# Fitting a helical minibinder to the sheet of a Nocardia protein

A phenylalanine stood out from a β-sheet of the target, a nuclear transport factor 2 family protein from Nocardia wallacei. Around it lay a second aromatic ring, aliphatic side chains and a stretch rich in alanine and cysteine. A 66-residue minibinder faced this surface with two helices and the loop between them.

Target sequence: MNSEPVDIITRIRDAANAGDISELIGLYSSDIEYEDTAMRRNMRGLQETRDYLSPWIDRVDNFHMEIKACCASEGCGAFFWSYQGTILGDMPGLPPVKAGGVPFRLRGISFLRFNGNGKISFQIDSWNAADLTDQLAT

Starting binder sequence: MTEDEEEFLEFIKSLLESEEAGDGKFTREEILKAAQALLKAMQKNDDGASESAQAELKELIELLSQ

Here is the predicted structure of the unmutated complex.
């Protein structure tokens, strides 16, 4: 029985919410191309992708991701998400975080391509970095 | 309709313009999936204020489904 493509999206949420970076990275192909348009970052391969994603889990207290809606088929998918938590330390590419941490909430959308083995071979995230930097400045 | 949903609608439109211009970053199927996901999110919104944007998204989805 083939896994439903939407199941891959829910596994992203579940792995991220569990803080399980190894499970999360395991959903991606070794040739993954990952872009975050808000942060203007491009990652190629599992190691760069892991290095990009880990701070969002490791430096955030009570990290919680919610899938607001998604649609997927065998070849590609998209999902609308929210993140929330408290950023406890400086994040790469962002302004310094004041002592005691900064609670935040973000919303965005992600696009995925799946390869023939059911792994994510392409991901692009679209969200508004100014929303985060405004929250960090308060 | 929230500011985020407005921004994502404009983003989806810009993706379609780029695809039609031959920019090539996203396929029509990928843009379709984003439009479908956004429509679902708008339909879950208690606000209900997004009727015009939902109608526009439904037209884009029909176009992309051809």
């Amino acid at each position: 029985m083939n896994s439903e493509p939407v199941d891959i999206i829910t596994r992203i949420r579940d792995a991220a919410n569990a803080g399980d970076i190894s499970e999360l990275i395991g959903l991606y192909s070794s040739d993954i191309e990952y872009e975050d348009t808000a942060m203007r970052r491009n990652m190629r391969g599992l190691q760069e992708t892991r290095d990009y994603l880990s701070p969002w889990i490791d430096r955030v207290d009570n990290f919680h991701m919610e899938i607001k809606a998604c649609c997927a088929s065998e070849g590609c998918g998209a999902f609308f998400w929210s993140y929330q938590g408290t950023i406890l330390g400086d994040m790469p590419g962002l302004p310094p975080v004041k002592a005691g941490g900064v609670p935040f909430r973000l919303r965005g959308i992600s696009f995925l391509r799946f390869n023939g083995n059911g792994k994510i071979s392409f991901q692009i995230d679209s969200w508004n970095a100014a929303d985060l930097t405004d929250q960090l400045a308060t | 309709m929230t500011e985020d949903e407005e921004e994502f609608l404009e983003f989806i439109k810009s993706l379609l313009e780029s695809e039609e211009a031959g920019d090539g970053k996203f396929t029509r199927e990928e843009i379709l999936k984003a439009a479908q996901a956004l429509l679902k999110a708008m339909q879950k919104n208690d606000d209900g204020a997004s009727e015009s944007a939902q109608a526009e998204l439904k037209e884009l989805i029909e176009l992309l489904s051809q």

All structures, and all judgments that binding rose, fell or held steady, were computed rather than measured.

That phenylalanine, the target's F111, initially met the binder's L15 in helix 1, F26 in the loop and A34 in helix 2. The target's other ring, F80, met binder F8, while binder K25 and E30 formed salt bridges with target E35 and R113, respectively. Each round mutated the running best binder, and only a predicted improvement was carried forward.

## Helix 1, the loop and the start of helix 2

In round 1, the variant with L to R at position 15 and E to K at position 29 showed a predicted loss in affinity. L15 had rested on the target's F111 and E29 on its C76, but the variant could not be placed reliably. Putting a charge on a hydrophobic patch may have been costly, though this could not be separated from the charge reversal at position 29.

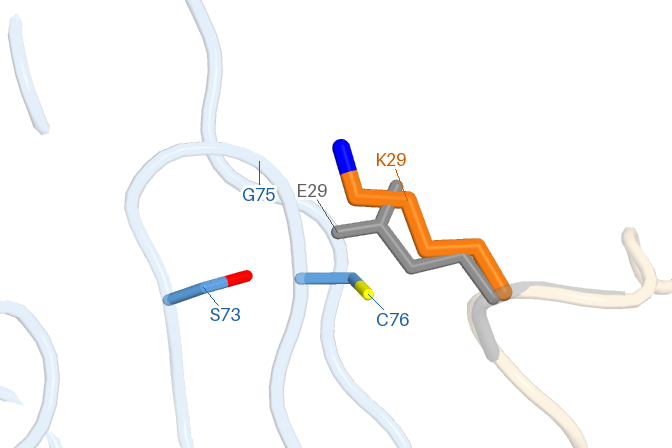
E to K at position 29, laid onto the earlier pose near target S73, G75 and C76, with the old side chain gray, the new one orange and target residues blue. Dashes in these pictures mark polar contacts in a single prediction; only those that persist from model to model count as bonds in the text.

In round 2, grafting E to N at position 7 and F to Y at position 26 onto the running best loosened its modelled grip. E7 had no steady partner, whereas F26 had lain against the target's F111 and I124. No dependable arrangement emerged for the variant. Tyrosine's hydroxyl may have suited that nonpolar spot poorly, but either mutation could have been responsible.

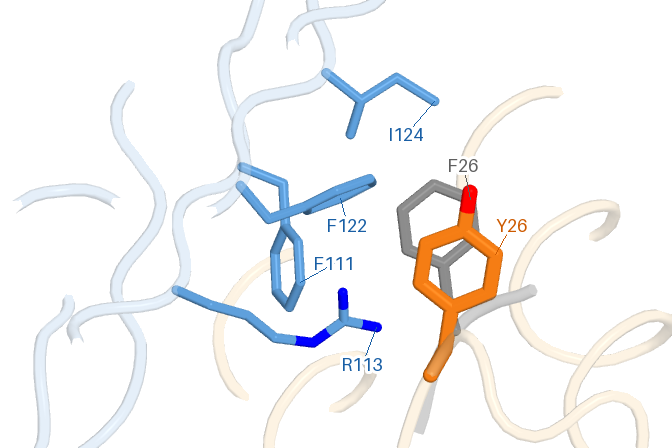
F to Y at position 26, with target F111, R113, F122 and I124.

Round 3, E to A at position 3, was predicted to leave the binder about as potent as the running best. Neither side chain kept a contact with the target from this end of helix 1, which probably explained the indifference. The starting design remained the running best.

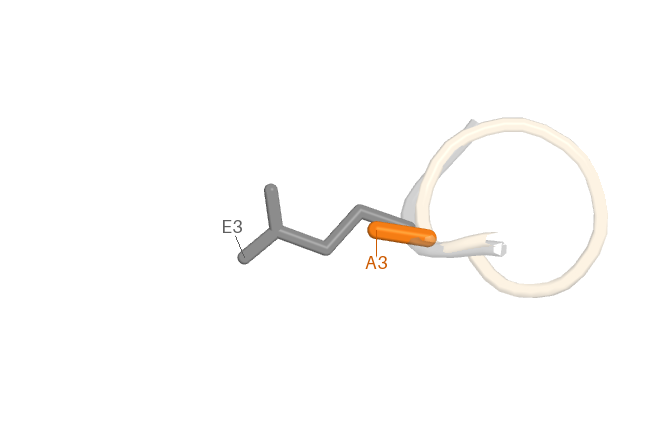
E to A at position 3, with the old binder laid onto the new pose and no target residue close enough to draw.

Once K to I at position 33 was introduced in round 4, the computed interaction persisted essentially unaltered. From helix 2, lysine had stretched along the target's C71, A72, S73, C76 and G77, while isoleucine kept C71, A72 and G77. A more hydrophobic side chain may have compensated for the shorter reach. The mutation was not retained.

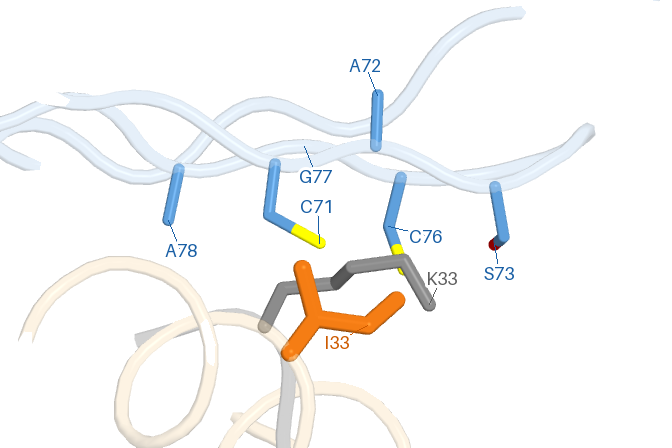
K to I at position 33, with target C71, A72, S73, C76 and G77.

Introduced in round 5, F to Y at position 8 improved the predicted affinity. Phenylalanine had touched the target's F80 and G108, and tyrosine stayed against F80. The mutation preserved an aromatic pairing and added a hydroxyl capable of hydrogen bonding, but no new contact explained the gain. Y8 entered the running best.

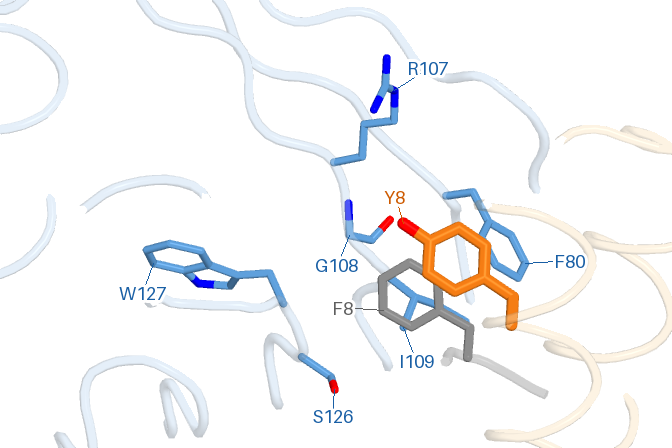
F to Y at position 8, with target F80, R107, G108, I109 and S126.

## Side chains over the central strands

In round 6, the variant with A to M at position 37 showed a large loss in computed affinity. The small alanine in helix 2 had sat against the target's A69, C70 and F80, and with methionine the binder found no convincing placement. The helix probably ran too close to the sheet for such a long side chain.

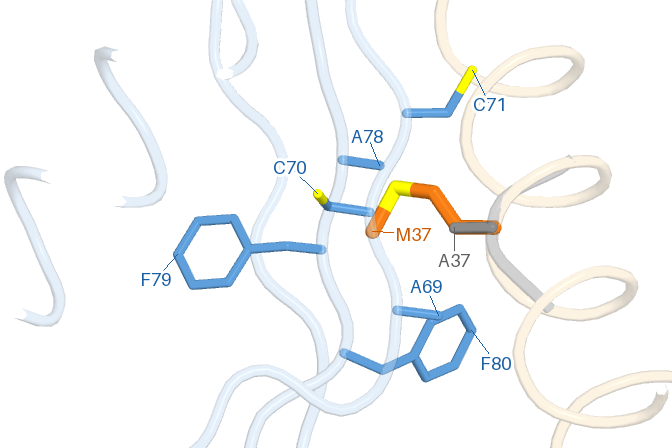
A to M at position 37, laid onto the earlier pose near target A69, C70, C71 and F80.

Grafting K to W at position 33 and L to Y at position 38 onto the running best in round 7 greatly loosened its predicted grip. K33 had covered the target's C71, A72, S73 and G77, and L38 had met its F80. The variant's position was uncertain. Two bulky rings may have crowded this face of helix 2, although neither was tested alone.

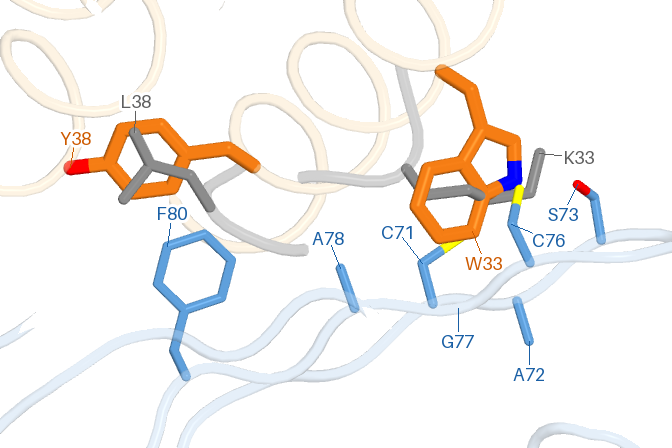
K to W at position 33 and L to Y at position 38, with target C71, A72, S73, G77 and F80.

Round 8, F to L at position 11, was expected to render the binder less potent. The ring had reached from helix 1 to the target's I109 and S126, and the leucine variant gave no trustworthy complex. Leucine is also hydrophobic, so the result suggested that the ring's reach or flat shape mattered here.

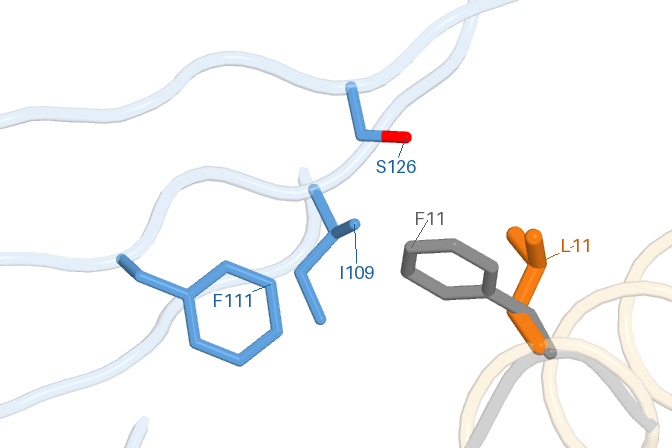
F to L at position 11, laid onto the earlier pose near target I109, F111 and S126.

Once Y to A at position 8 and K to Q at position 25 were introduced in round 9, the modelled interaction weakened sharply. Y8 had leaned on the target's F80, while K25 had made a salt bridge to its E35 and a backbone hydrogen bond to its R113. The variant could not be positioned with confidence. Losing the ring, the charge or both could have explained the drop, and the round 5 design stayed in place.

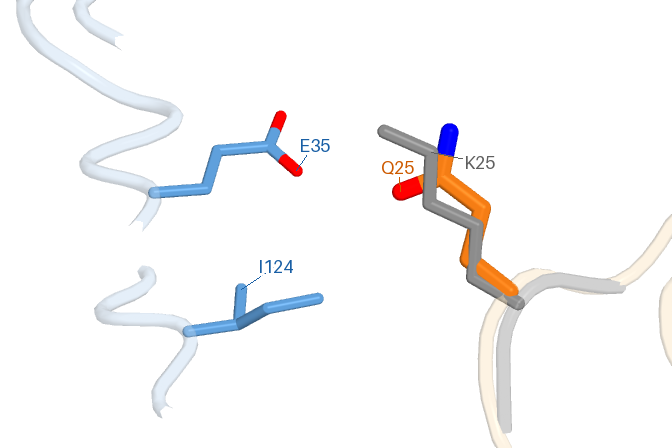
K to Q at position 25, laid onto the earlier pose near target E35 and I124.

Introduced alone in round 10, F to L at position 26 greatly improved the predicted affinity and was carried forward. Leucine touched the same target residues as phenylalanine, F111 and I124. Elsewhere, binder E7 reached target R107 and came near the like-charged D131, and binder Y8 met target K68. Binder F11 left target S126, and binder E29 and E30 left target C76. The smaller side chain may have let the binder settle more comfortably, though its own contacts did not explain so large a gain.

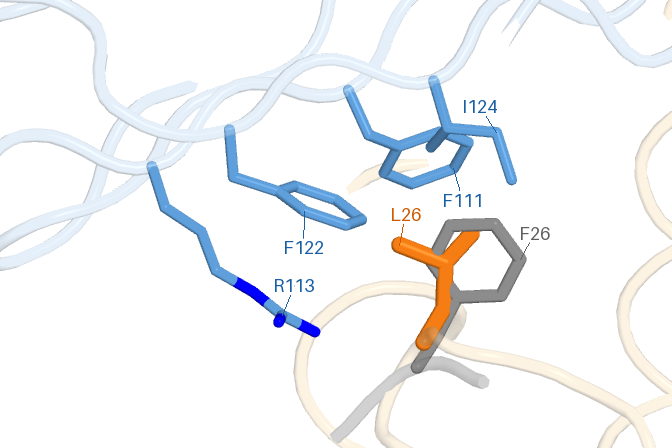
F to L at position 26, with target F111, R113, F122 and I124.

## The inward face of helix 2

In round 11, the variant with A to V at position 37 and L to Y at position 38 showed a large predicted loss in affinity. Alanine had touched only the target's C71, whereas valine spread across its A69, C70, C71, A78, F79 and F80. Y38, however, lost leucine's contact with target F80 and merely grazed I109. The binder shifted, bringing its F11 onto target S126 and its A41 onto target F80, while its E7 lost a salt bridge to target R107. Broader contact at one position had not ensured a better overall fit, and both mutations were dropped.

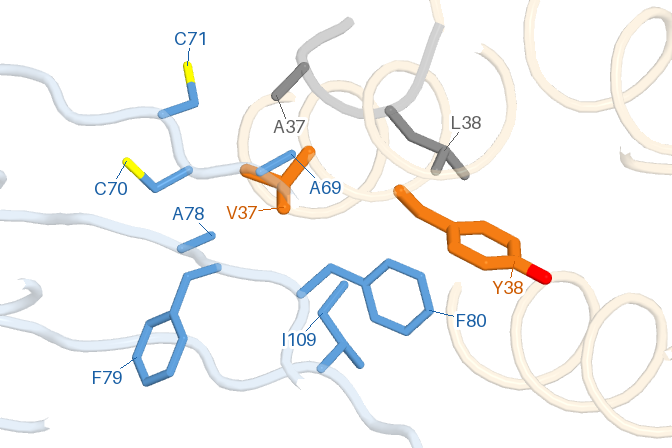
A to V at position 37 and L to Y at position 38, with target A69, C70, C71, F80 and I109.

In round 12, grafting A to I at position 34 and A to V at position 37 onto the running best improved its modelled grip. A34 had touched the target's F80 and F111, and isoleucine kept F111. V37 nestled against the target's A69, C70, C71, A78 and F79, where a compact branched side chain plausibly fitted better than the long methionine of round 6.

The binder shifted here too. Its D4 and E7 left target R107, while its Y8 gained a hydrogen bond to that residue's backbone. Binder D4 also gained a hydrogen bond to target N128, although near the negative D131. Both mutations were kept, and neither could be credited alone.

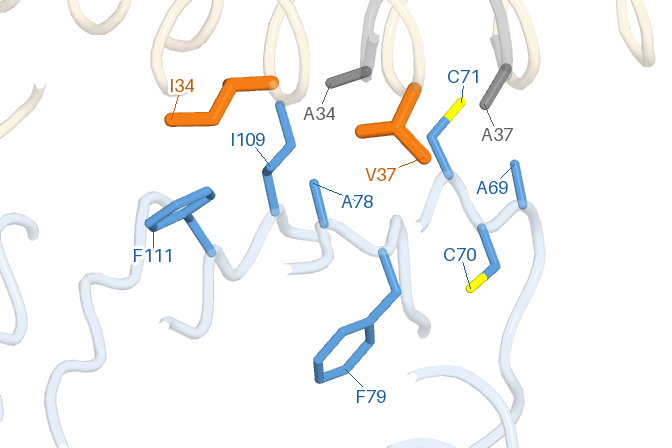
A to V at position 37 and A to I at position 34, with target A69, C70, C71, A78, F79 and F111.

Round 13 combined K to V at position 33, L to Y at position 38 and K to N at position 44, and was predicted to render the binder more potent. V33 met the target's C71 and G77 where lysine had met C71 and A72. Y38 preserved leucine's contacts with target F80 and I109, and N44 preserved a hydrogen bond to the backbone of target K68. These similar contacts singled out no cause, and all three mutations were carried forward. Y38 had appeared in two much poorer variants, so its fit probably depended on its neighbours and on how the helix sat.

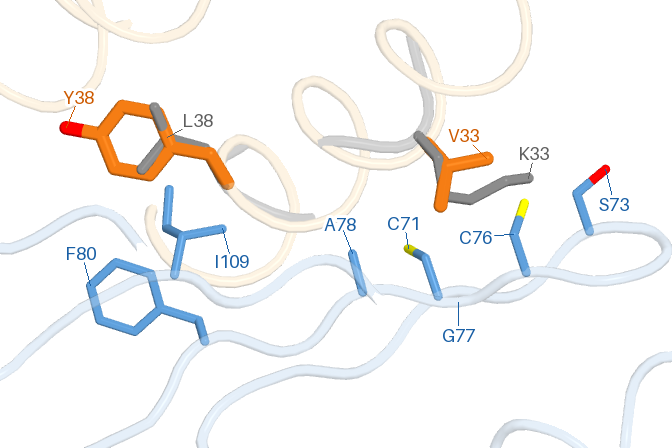
K to V at position 33 and L to Y at position 38, with target C71, G77, F80 and I109.

## The rim of the interface

Once Q to I at position 36 was introduced in round 14, the predicted interaction remained much the same. Glutamine had only brushed the target's C71 and isoleucine sat more firmly on it, but binder K40 lost contact with target A69. The two changes may have cancelled, and Q36 stayed.

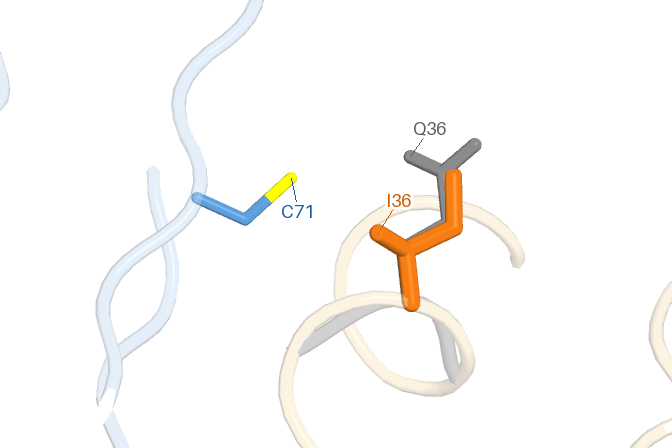
Q to I at position 36, with target C71.

Introduced in round 15, K to M at position 40 roughly conserved the computed affinity. Lysine had lain against the target's A69 and hydrogen-bonded to the backbone of its C70, whereas methionine simply rested on C70. Exchanging a polar bond for nonpolar contact appeared to be an even trade, and K40 stayed.

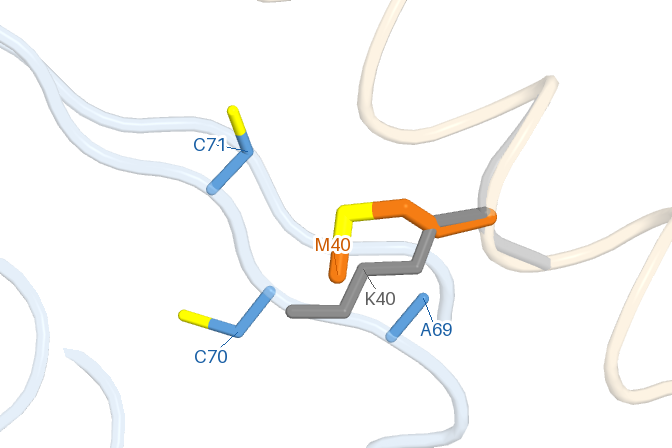
K to M at position 40, with target A69, C70 and C71.

In round 16, the variant with E to Q at position 3 and E to T at position 29 showed no clear change in predicted affinity. Position 3 skimmed the target's N128 either way. E29's hydrogen bond to target S73 became a glancing contact with threonine, suggesting that the bond contributed little. Neither mutation was kept.

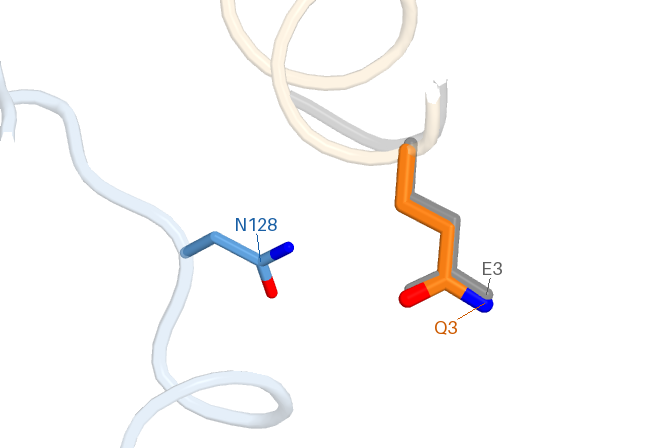
E to Q at position 3, with target N128.

In round 17, grafting E to K at position 29, D to M at position 47 and S to A at position 52 onto the running best loosened its predicted grip. K29 lost the hydrogen bond to target S73, M47 reached from a loop onto target F80, and position 52 in helix 3 remained without a steady partner. Binder D46 gained a backbone hydrogen bond to target R107, but binder D4 left target N128 and D131, and binder F11 left target T37. The losses along helix 1 may have outweighed the new contacts, though no single mutation could be blamed.

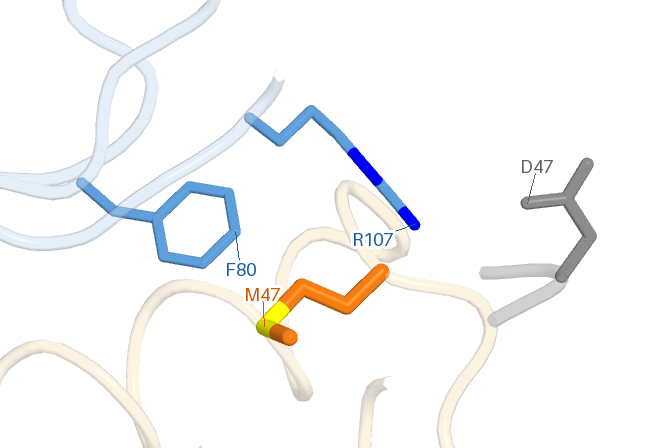
D to M at position 47, with the old binder laid onto the new pose near target F80 and R107.

## The interface as a whole

The round 13 design was the overall best, with a confidently modelled interface and far better predicted binding than the start. Its new residues were Y8, L26, V33, I34, V37, Y38 and N44.

Final binder sequence: MTEDEEEYLEFIKSLLESEEAGDGKLTREEILVIAQVYLKAMQNNDDGASESAQAELKELIELLSQ

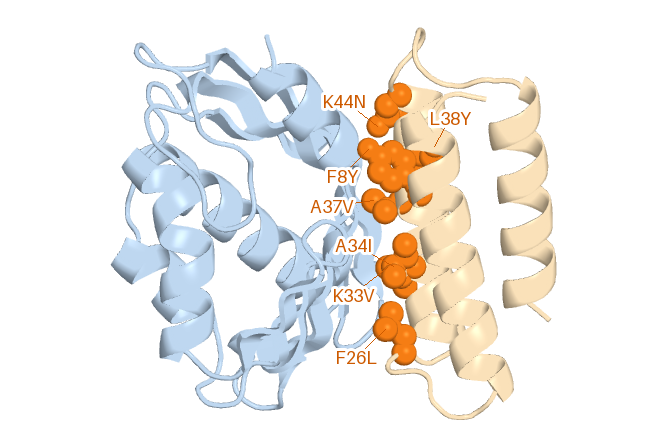
The final complex, with the target pale blue, the binder pale orange and side chains that differ from the start as orange spheres.

The predictions favored a hydrophobic binder face closely sized to the target's sheet. Helix 1 did best with aromatic rings: tyrosine at position 8 over target F80, G108 and I109, and phenylalanine at position 11 against target T37, I124 and S126. In the loop, leucine was strongly preferred to phenylalanine at position 26, beside target F111 and F122. On helix 2, the favored combination put branched side chains at positions 33, 34 and 37, around target C71 and F111, and accommodated leucine or tyrosine at position 38. Around this core, the best design kept salt bridges from its K25 and E30 to target E35 and R113, and hydrogen bonds from its Y8, K40 and N44 to the target's backbone.

The predictions disfavored a long methionine at position 37 and leucine in place of the ring at position 11. With less certainty, because the mutations came in groups, they argued against arginine at 15, tyrosine at 26, lysine at 29, tryptophan at 33, tyrosine at 38 without the other helix 2 changes, and removing the ring at 8 together with the charge at 25. Extra hydrophobicity at rim positions 36 and 40 brought no predicted benefit.